# Side-chain replacements in a minibinder against Glutaredoxin-1

Target, Glutaredoxin-1: MFVVIFGRPGCPYCVRAVELSEKLTEQRDGFKFKYVDIHAEGISKADLEKTVGKPVETVPQIFVDEVHVGGYTEFEQYVRSNNLLG

Starting binder, 91 residues: GLSLKEKRKILLKVLKKAYKELKKHLIGKFDEAVKKSGDYSNYKKKKQEVYKLIDIMMVAILRRVARQLGMSKKDAEEFIKMARRYMKKNQ

This is the structural model for those sequences.
Amino acid sequence: MFVVIFGRPGCPYCVRAVELSEKLTEQRDGFKFKYVDIHAEGISKADLEKTVGKPVETVPQIFVDEVHVGGYTEFEQYVRSNNLLG
Amino acid sequence: GLSLKEKRKILLKVLKKAYKELKKHLIGKFDEAVKKSGDYSNYKKKKQEVYKLIDIMMVAILRRVARQLGMSKKDAEEFIKMARRYMKKNQ
Repeated sequence: MFVVIFGRPGCPYCVRAVELSEKLTEQRDGFKFKYVDIHAEGISKADLEKTVGKPVETVPQIFVDEVHVGGYTEFEQYVRSNNLLG
Repeated sequence: GLSLKEKRKILLKVLKKAYKELKKHLIGKFDEAVKKSGDYSNYKKKKQEVYKLIDIMMVAILRRVARQLGMSKKDAEEFIKMARRYMKKNQ
């Protein structure tokens, strides 16, 4: 399972998403994630909207195995609903 | 509904257009930043990291459109396998 988190510095929900992903890495063999600083990479709002397929107003934007899940709230619910932390 | 052949044709158009646009923007910004700073250290390695990011974004786009078209998981994955080869060839 591979998670990609698009975020920016100073984003509390981005920090929470990374923390949850770190916990998953500790507890799940084969779990990996990548945090992407959109400002550092030059990723525009339009680039993210093209990737997500709808308007993007906030970060983080989170993908699980290249499928958009949403922001932190949706990611936490995904983790819980799929019993990923046991 | 659309045939598998028609669905693949739509995905091919999406692949070609979106990959060209993402490359132009993200590789263009990378090259512009390198040129402005004058720092060409690890240029090829750093550029490959940008291509890896583009590939992640492209696969997400293609999976979304494949789902919207009602493609089976098997047919979508077969297309994505070809799409990865296309993107590598067209860097």

The site on the target combined a hydrophobic patch, including Val4, Phe6, Val36, Ile43 and Phe63, with polar and charged residues such as Glu41, Asp47, Lys50, Thr51 and Glu66. The binder's second helix lay across the patch, its first helix ran past target Asp47 and Lys50, and its third reached target Glu66.

All structures and binding effects here were computed, and would need experiments to confirm them. Each candidate was made from the baseline, the best design up to that point, and compared with it.

## L12E

Leu12, in the binder's first helix, had no steady contact with the target. Its replacement by glutamate was predicted to be harmless but no improvement, and the baseline stayed. Glu12 made no lasting contact either, which probably explains why the added charge mattered so little.

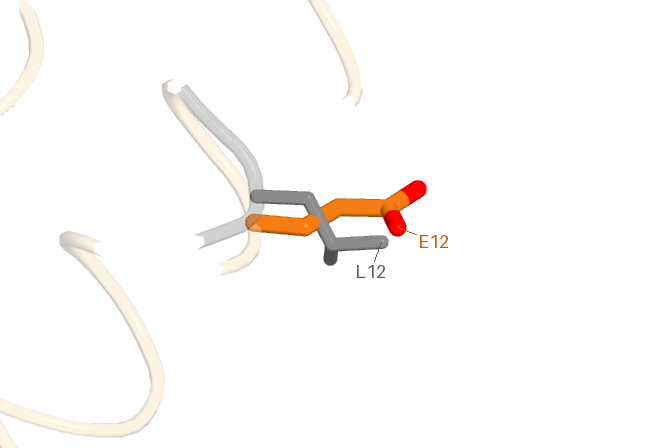
L12E, with the old side chain gray and the new one orange; target residues, blue in close-ups, were too distant to draw. Here and below, any dashes link polar atoms that lie close in one sampled model; the description keeps to bonds found in a majority of the models.

## R64D

Arg64, in the binder's second helix, hydrogen-bonded to the backbone of target Lys50 and lay against target Val52 and Gly53. Aspartate here was predicted to be very harmful. No reliable binding arrangement emerged, plausibly because aspartate lacks both arginine's reach and its ability to donate a hydrogen bond to a backbone carbonyl.

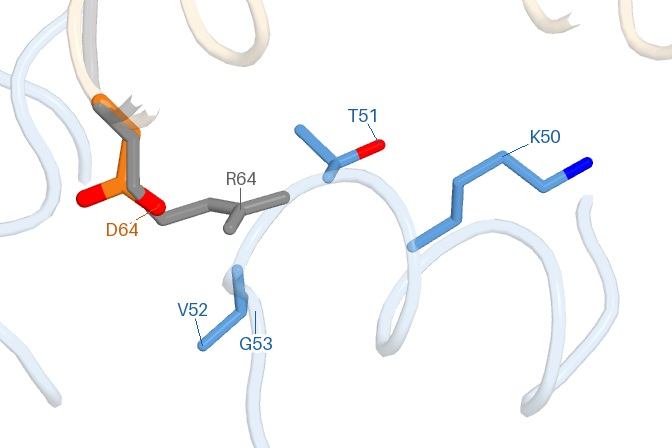
R64D laid onto the earlier pose, beside target Lys50, Thr51, Val52 and Gly53.

## K29Q and R63N

Two basic binder residues became neutral amides: Lys29 in the first helix, which grazed target Gly42, and Arg63 in the second, which rested on target Glu66 and formed a salt bridge with it. The pair was predicted to be severely harmful. The binder could not be placed with confidence, and neither replacement could be blamed separately.

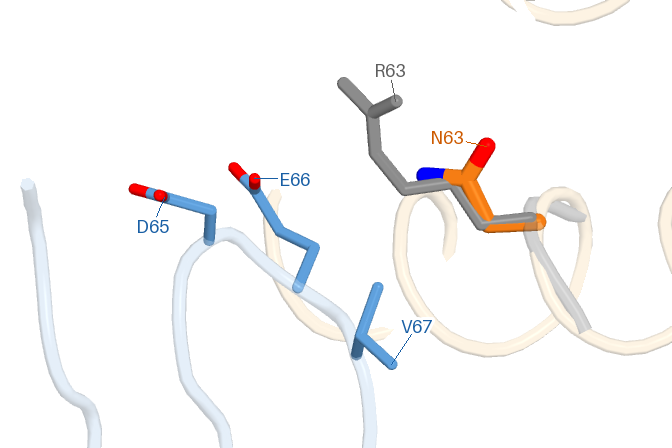
R63N superimposed on the earlier pose, near target Asp65, Glu66 and Val67.

## V50Y

Tyrosine replaced binder Val50, a second-helix residue just within reach of target Glu41. The change was predicted to be harmful. Tyr50 pressed against Glu41 and hydrogen-bonded to it, but contacts shifted elsewhere: although some formed, binder Leu22, Leu53 and Arg63 lost their packing against target Asp47, Glu41 and Glu66, respectively. Fitting the ring in may have cost more than its hydrogen bond returned.

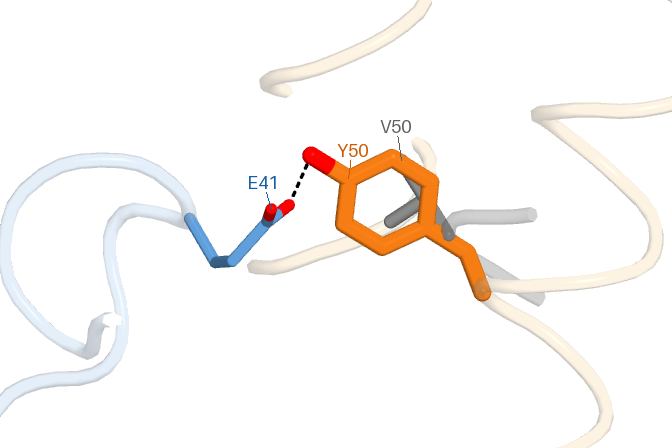
V50Y beside target Glu41.

## A18N

Binder Ala18, which brushed target Lys50 from the first helix, became asparagine. This was predicted to be helpful, and the candidate became the baseline. Asn18 still touched Lys50 only lightly, while binder Arg64 lost its packing against target Val52, so the contacts did not explain the gain.

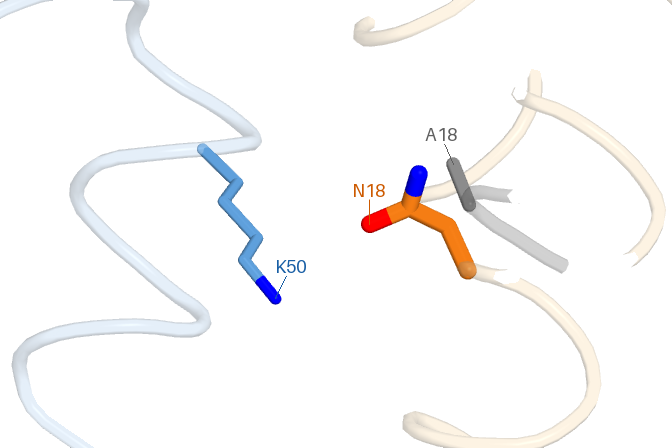
A18N next to target Lys50.

## L22K and M57K

Lysines replaced binder Leu22, which leaned on target Asp47 from the first helix, and binder Met57, which sat among target Phe6, Ile43, Asp47 and Thr51 from the second. Together they were predicted to be very harmful. The binder took a different pose, with neither lysine steadily engaged. Burying a charge in methionine's largely nonpolar surroundings was one likely difficulty.

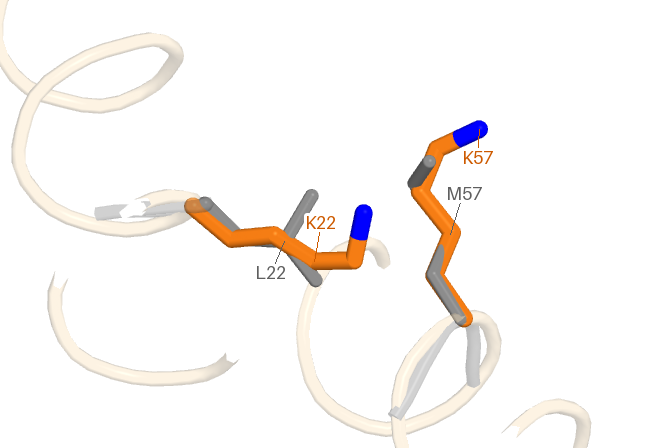
M57K and L22K, with the old binder laid onto the new pose and no target residue near enough to draw.

## L22V and L53H

This candidate shortened binder Leu22, the neighbor of target Asp47, and put histidine at second-helix Leu53, which touched target Phe6, Val36 and Glu41. The predicted effect was strongly harmful, and no dependable pose was found. Valine's shorter reach, histidine's polarity against the hydrophobic patch, or both could have been responsible.

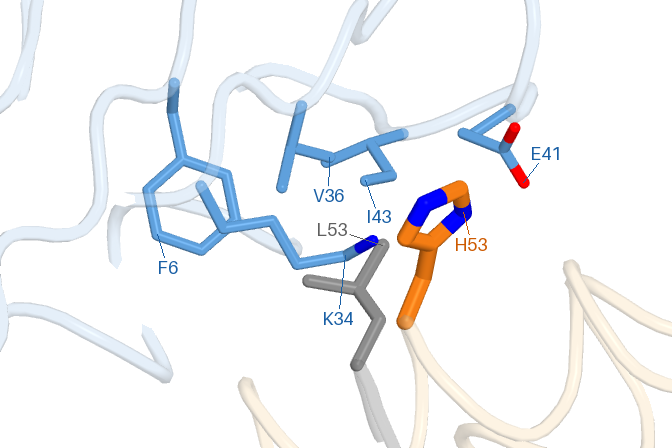
L53H with target Phe6, Lys34, Val36, Glu41 and Ile43.

## L22K and I61T

Binder Leu22, against target Asp47, became lysine, while second-helix Ile61, against target Lys50 and Thr51, became threonine. The combination was predicted to be harmful. Both new side chains only skimmed the target, and Lys22 formed no salt bridge with Asp47. One did appear between binder Glu49 and target Lys34, but apparently could not offset the looser packing.

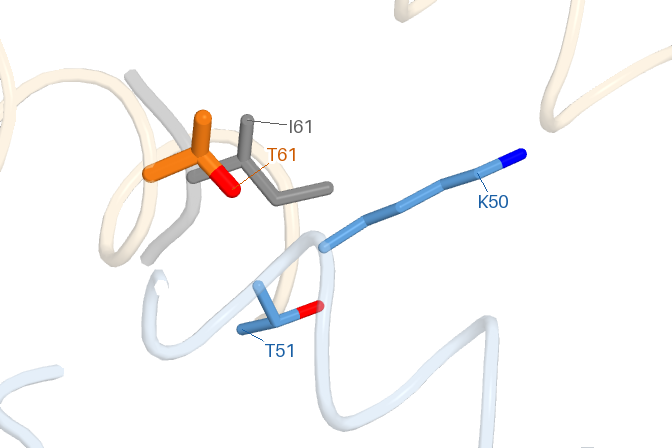
I61T beside target Lys50 and Thr51.

## L26K and V59I

Leu26 in the binder's first helix contacted target Ile43, and Val59 in its second contacted target Glu66. Changing them to lysine and isoleucine was predicted to be highly harmful, leaving the pose uncertain. Placing a charge beside Ile43 was the more drastic change chemically, though the two effects were not separated.

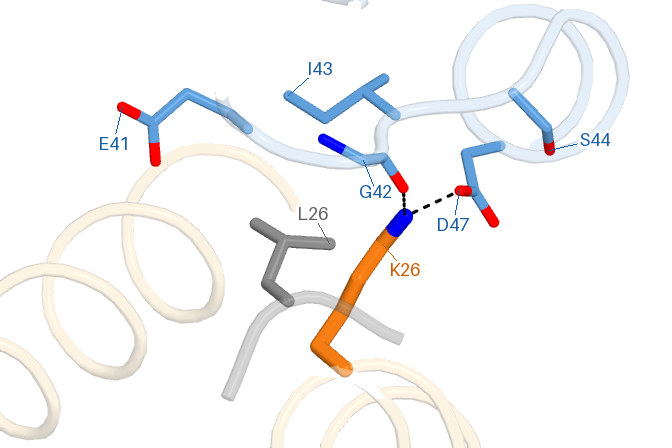
L26K with target Glu41, Gly42, Ile43, Ser44 and Asp47.

## K29T

In the baseline, binder Lys29 lay against target Gly42. Threonine in its place was predicted to be harmful. The pose changed, with Thr29 touching target Asp65 and hydrogen-bonding to target Glu66, in another part of the site. The long lysine may have helped hold the first helix in position near Gly42.

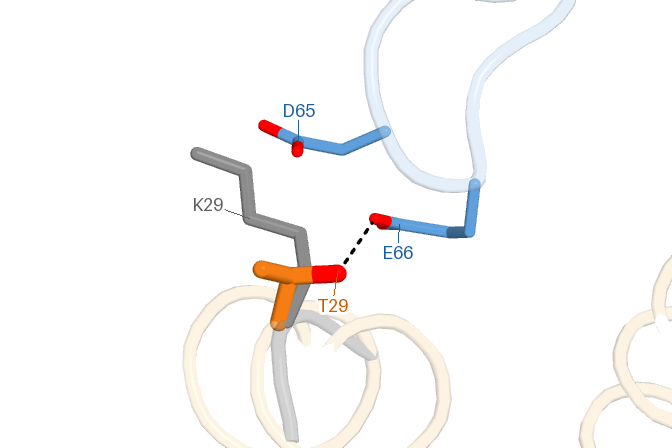
K29T near target Asp65 and Glu66, with the old binder laid onto the new pose.

## R63G

Glycine removed the side chain of binder Arg63, which had packed and paired its charge with target Glu66. The replacement was predicted to be very harmful. Gly63 made no steady contact, and binder Arg84 also lost its salt bridge to Glu66. Having no side chain to rest on the target, together with glycine's tendency to loosen helices, could account for the result.

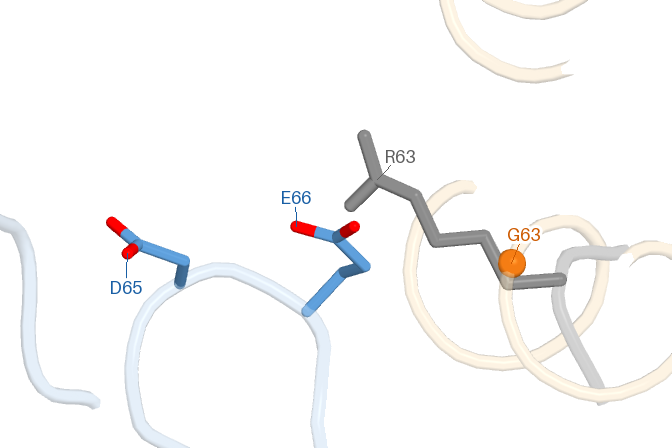
R63G beside target Asp65 and Glu66.

## M57K

Here lysine replaced only binder Met57, which contacted target Phe6, Ile43, Asp47 and Thr51. Even alone, it was predicted to be severely harmful. The binder shifted to another pose, and Lys57 found no stable partner. The two side chains are similar in length, so the likely cause was the cost of burying a charge against Phe6 and Ile43.

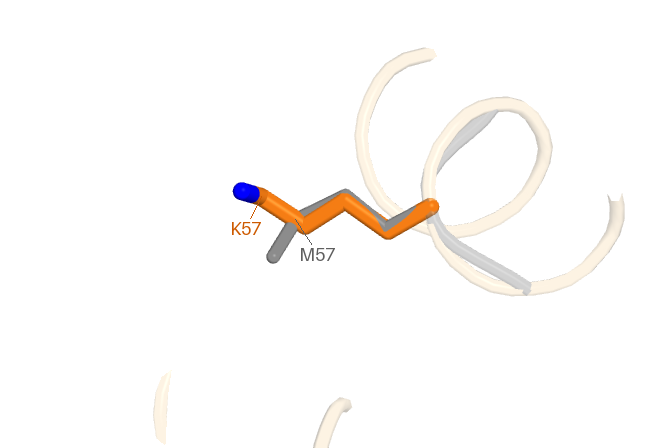
M57K, with the old binder superimposed on the new pose and no target residue within drawing range.

## A60K and R84N

Binder Ala60, facing target Phe63 from the second helix, became lysine, and third-helix Arg84, salt-bridged to target Glu66, became asparagine. This pairing was predicted to be harmful. Lys60 reached target Thr51 and Phe63, hydrogen-bonded to the backbone of target Asp65 and took over the Glu66 bridge, while Asn84 disengaged. Binder Leu53 and Ile56 lost hydrophobic contacts, which may have outweighed the polar gains.

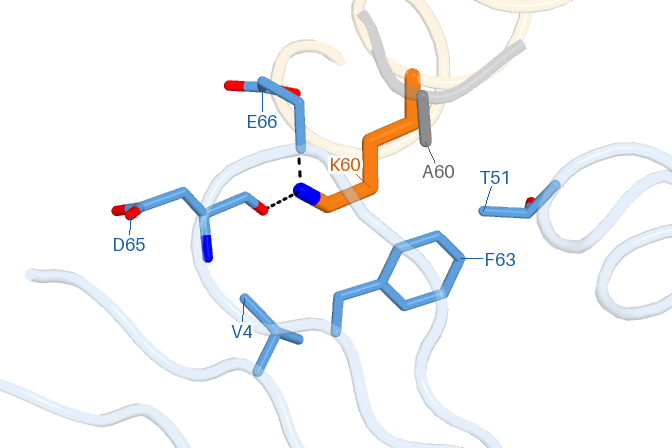
A60K among target Val4, Thr51, Phe63, Asp65 and Glu66.

## A60F

Phenylalanine replaced binder Ala60, whose methyl group touched only target Phe63. It was predicted to be very helpful and joined A18N in the baseline. The ring contacted target Val4, Phe6, Thr51, Phe63 and Glu66. Binder Leu53, Ile56 and Met57 gave up some packing, but covering hydrophobic surface that alanine could not reach probably more than compensated.

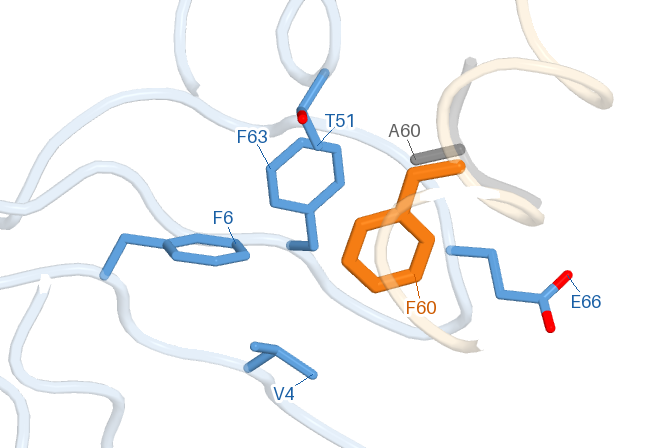
A60F among target Val4, Phe6, Thr51, Phe63 and Glu66.

## K29I and L53V

Binder Lys29, now against target Glu41 and Gly42, became isoleucine, and binder Leu53, against target Val36 and Glu41, became valine. These replacements were predicted to be strongly harmful. Ile29 kept only Gly42, and Val53 scarcely reached the target. Lost reach may have contributed, as may the weaker helix preference of beta-branched residues.

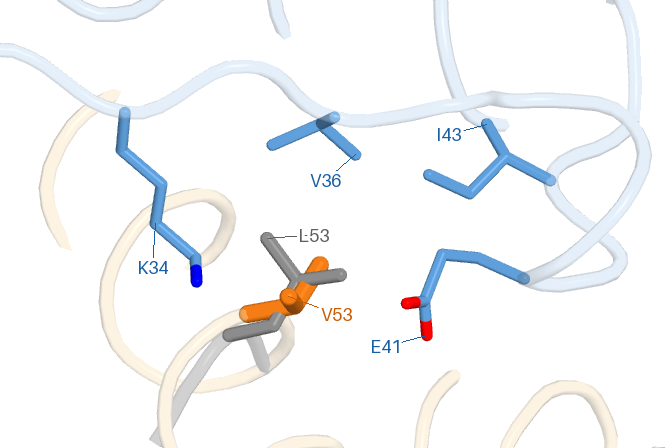
L53V with target Lys34, Val36, Glu41 and Ile43.

## L22S and K29L

In the binder's first helix, serine replaced Leu22, which touched target Asp47, and leucine replaced Lys29, which touched target Glu41 and Gly42. The outcome was predicted to be very harmful, with no trustworthy pose. Either change, or both, might have weakened this helix's hold on the edge of the site.

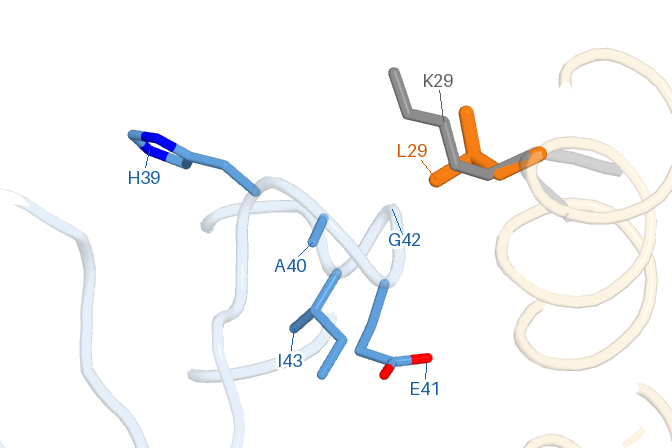
K29L laid onto the earlier pose, near target His39, Ala40, Glu41, Gly42 and Ile43.

## H25S and R63A

His25, in the binder's first helix, lay against target Asp47 and hydrogen-bonded to it, while binder Arg63 had its packing and salt bridge with target Glu66. Trimming them to serine and alanine was predicted to be helpful, and both entered the baseline.

Ser25 kept the hydrogen bond, and Ala63 still touched Glu66. Binder Asn18 and Leu22 settled against target Lys50, and binder Lys29 traded its contact with target Glu41 for a hydrogen bond to the backbone of target Gly42. Smaller side chains may have allowed a closer fit, though neither could be credited alone. Unlike glycine, alanine preserved packing and favors helices, and in this setting the salt bridge appeared dispensable.

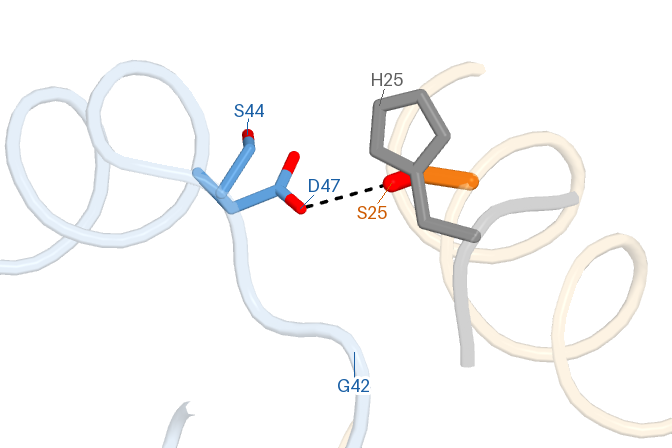
H25S beside target Gly42, Ser44 and Asp47.

## A63F

Binder Ala63, resting on target Glu66, was enlarged to phenylalanine. The replacement was predicted to be harmless, with no clear benefit, so alanine stayed. Phe63 kept that contact and added target Val67, but binder Glu77 came close to target Glu66. Repulsion between the two acids may have canceled the extra packing.

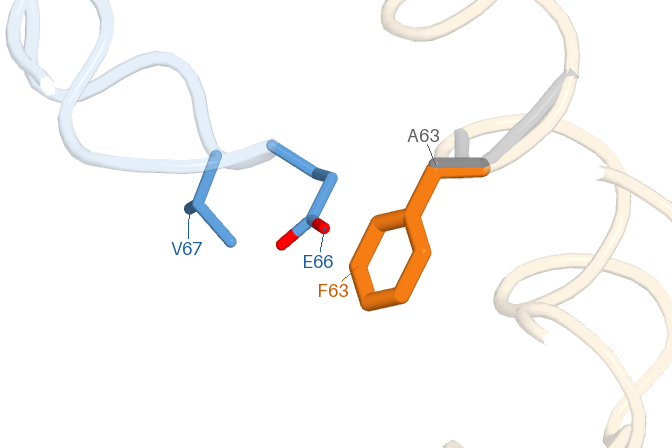
A63F next to target Glu66 and Val67.

## F60W

Tryptophan replaced binder Phe60, which nestled among target Val4, Phe6, Thr51, Phe63 and Glu66. The larger ring was predicted to be highly harmful. It kept those partners and hydrogen-bonded to the backbone of target Asp65, but binder Asn18 and Leu22 lost their packing against target Lys50, and binder Lys29 its hydrogen bond to target Gly42. The extra bulk may have unseated the first helix.

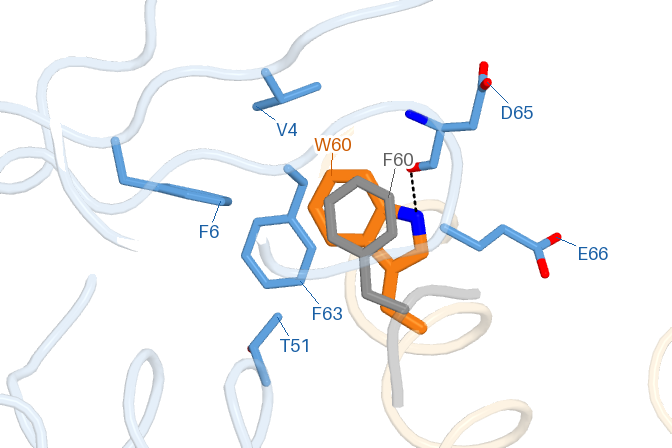
F60W among target Val4, Phe6, Thr51, Phe63, Asp65 and Glu66.

## The design with A18N, H25S, A60F and R63A

The best design overall carried these four replacements and was predicted to be a far better binder than the start, with a confidently modeled interface.

Final sequence: GLSLKEKRKILLKVLKKNYKELKKSLIGKFDEAVKKSGDYSNYKKKKQEVYKLIDIMMVFILARVARQLGMSKKDAEEFIKMARRYMKKNQ

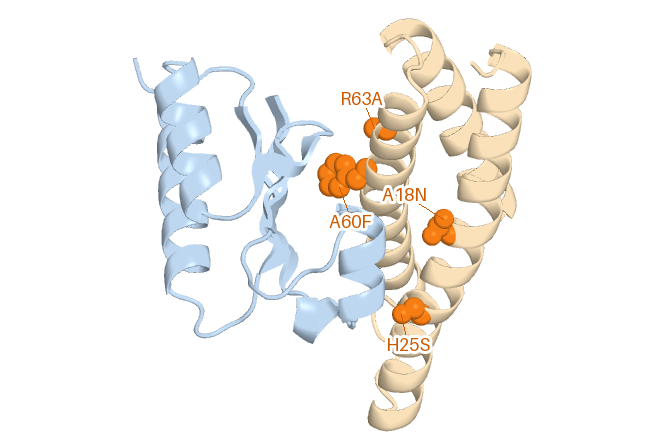
The final complex, with the target pale blue, the binder pale orange and side chains differing from the start as orange spheres.

## What the target wanted from a binder

The predictions favored a hydrophobic face on the binder's second helix. Phenylalanine at position 60 suited target Val4, Phe6 and Phe63 far better than alanine or tryptophan, and Met57 supplied an uncharged chain against target Phe6 and Ile43. Binder Leu53 and Ile61, with Leu22 and Leu26 on the first helix, also seemed worth keeping, although they were changed only in paired replacements.

Around that core, the favored binder had Arg64 bonding to the target backbone, Lys29 reaching target Gly42, and Asn18 beside target Lys50, which also paired with the unvaried binder Glu21. Ser25, bonded to target Asp47, was favored together with Ala63, and position 63 tolerated phenylalanine too.

The predictions argued against lysine at binder position 57, aspartate at 64, glycine at 63, threonine at 29 and tyrosine at 50. New hydrogen bonds or salt bridges were generally a poor trade when they came with a wider loss of existing packing.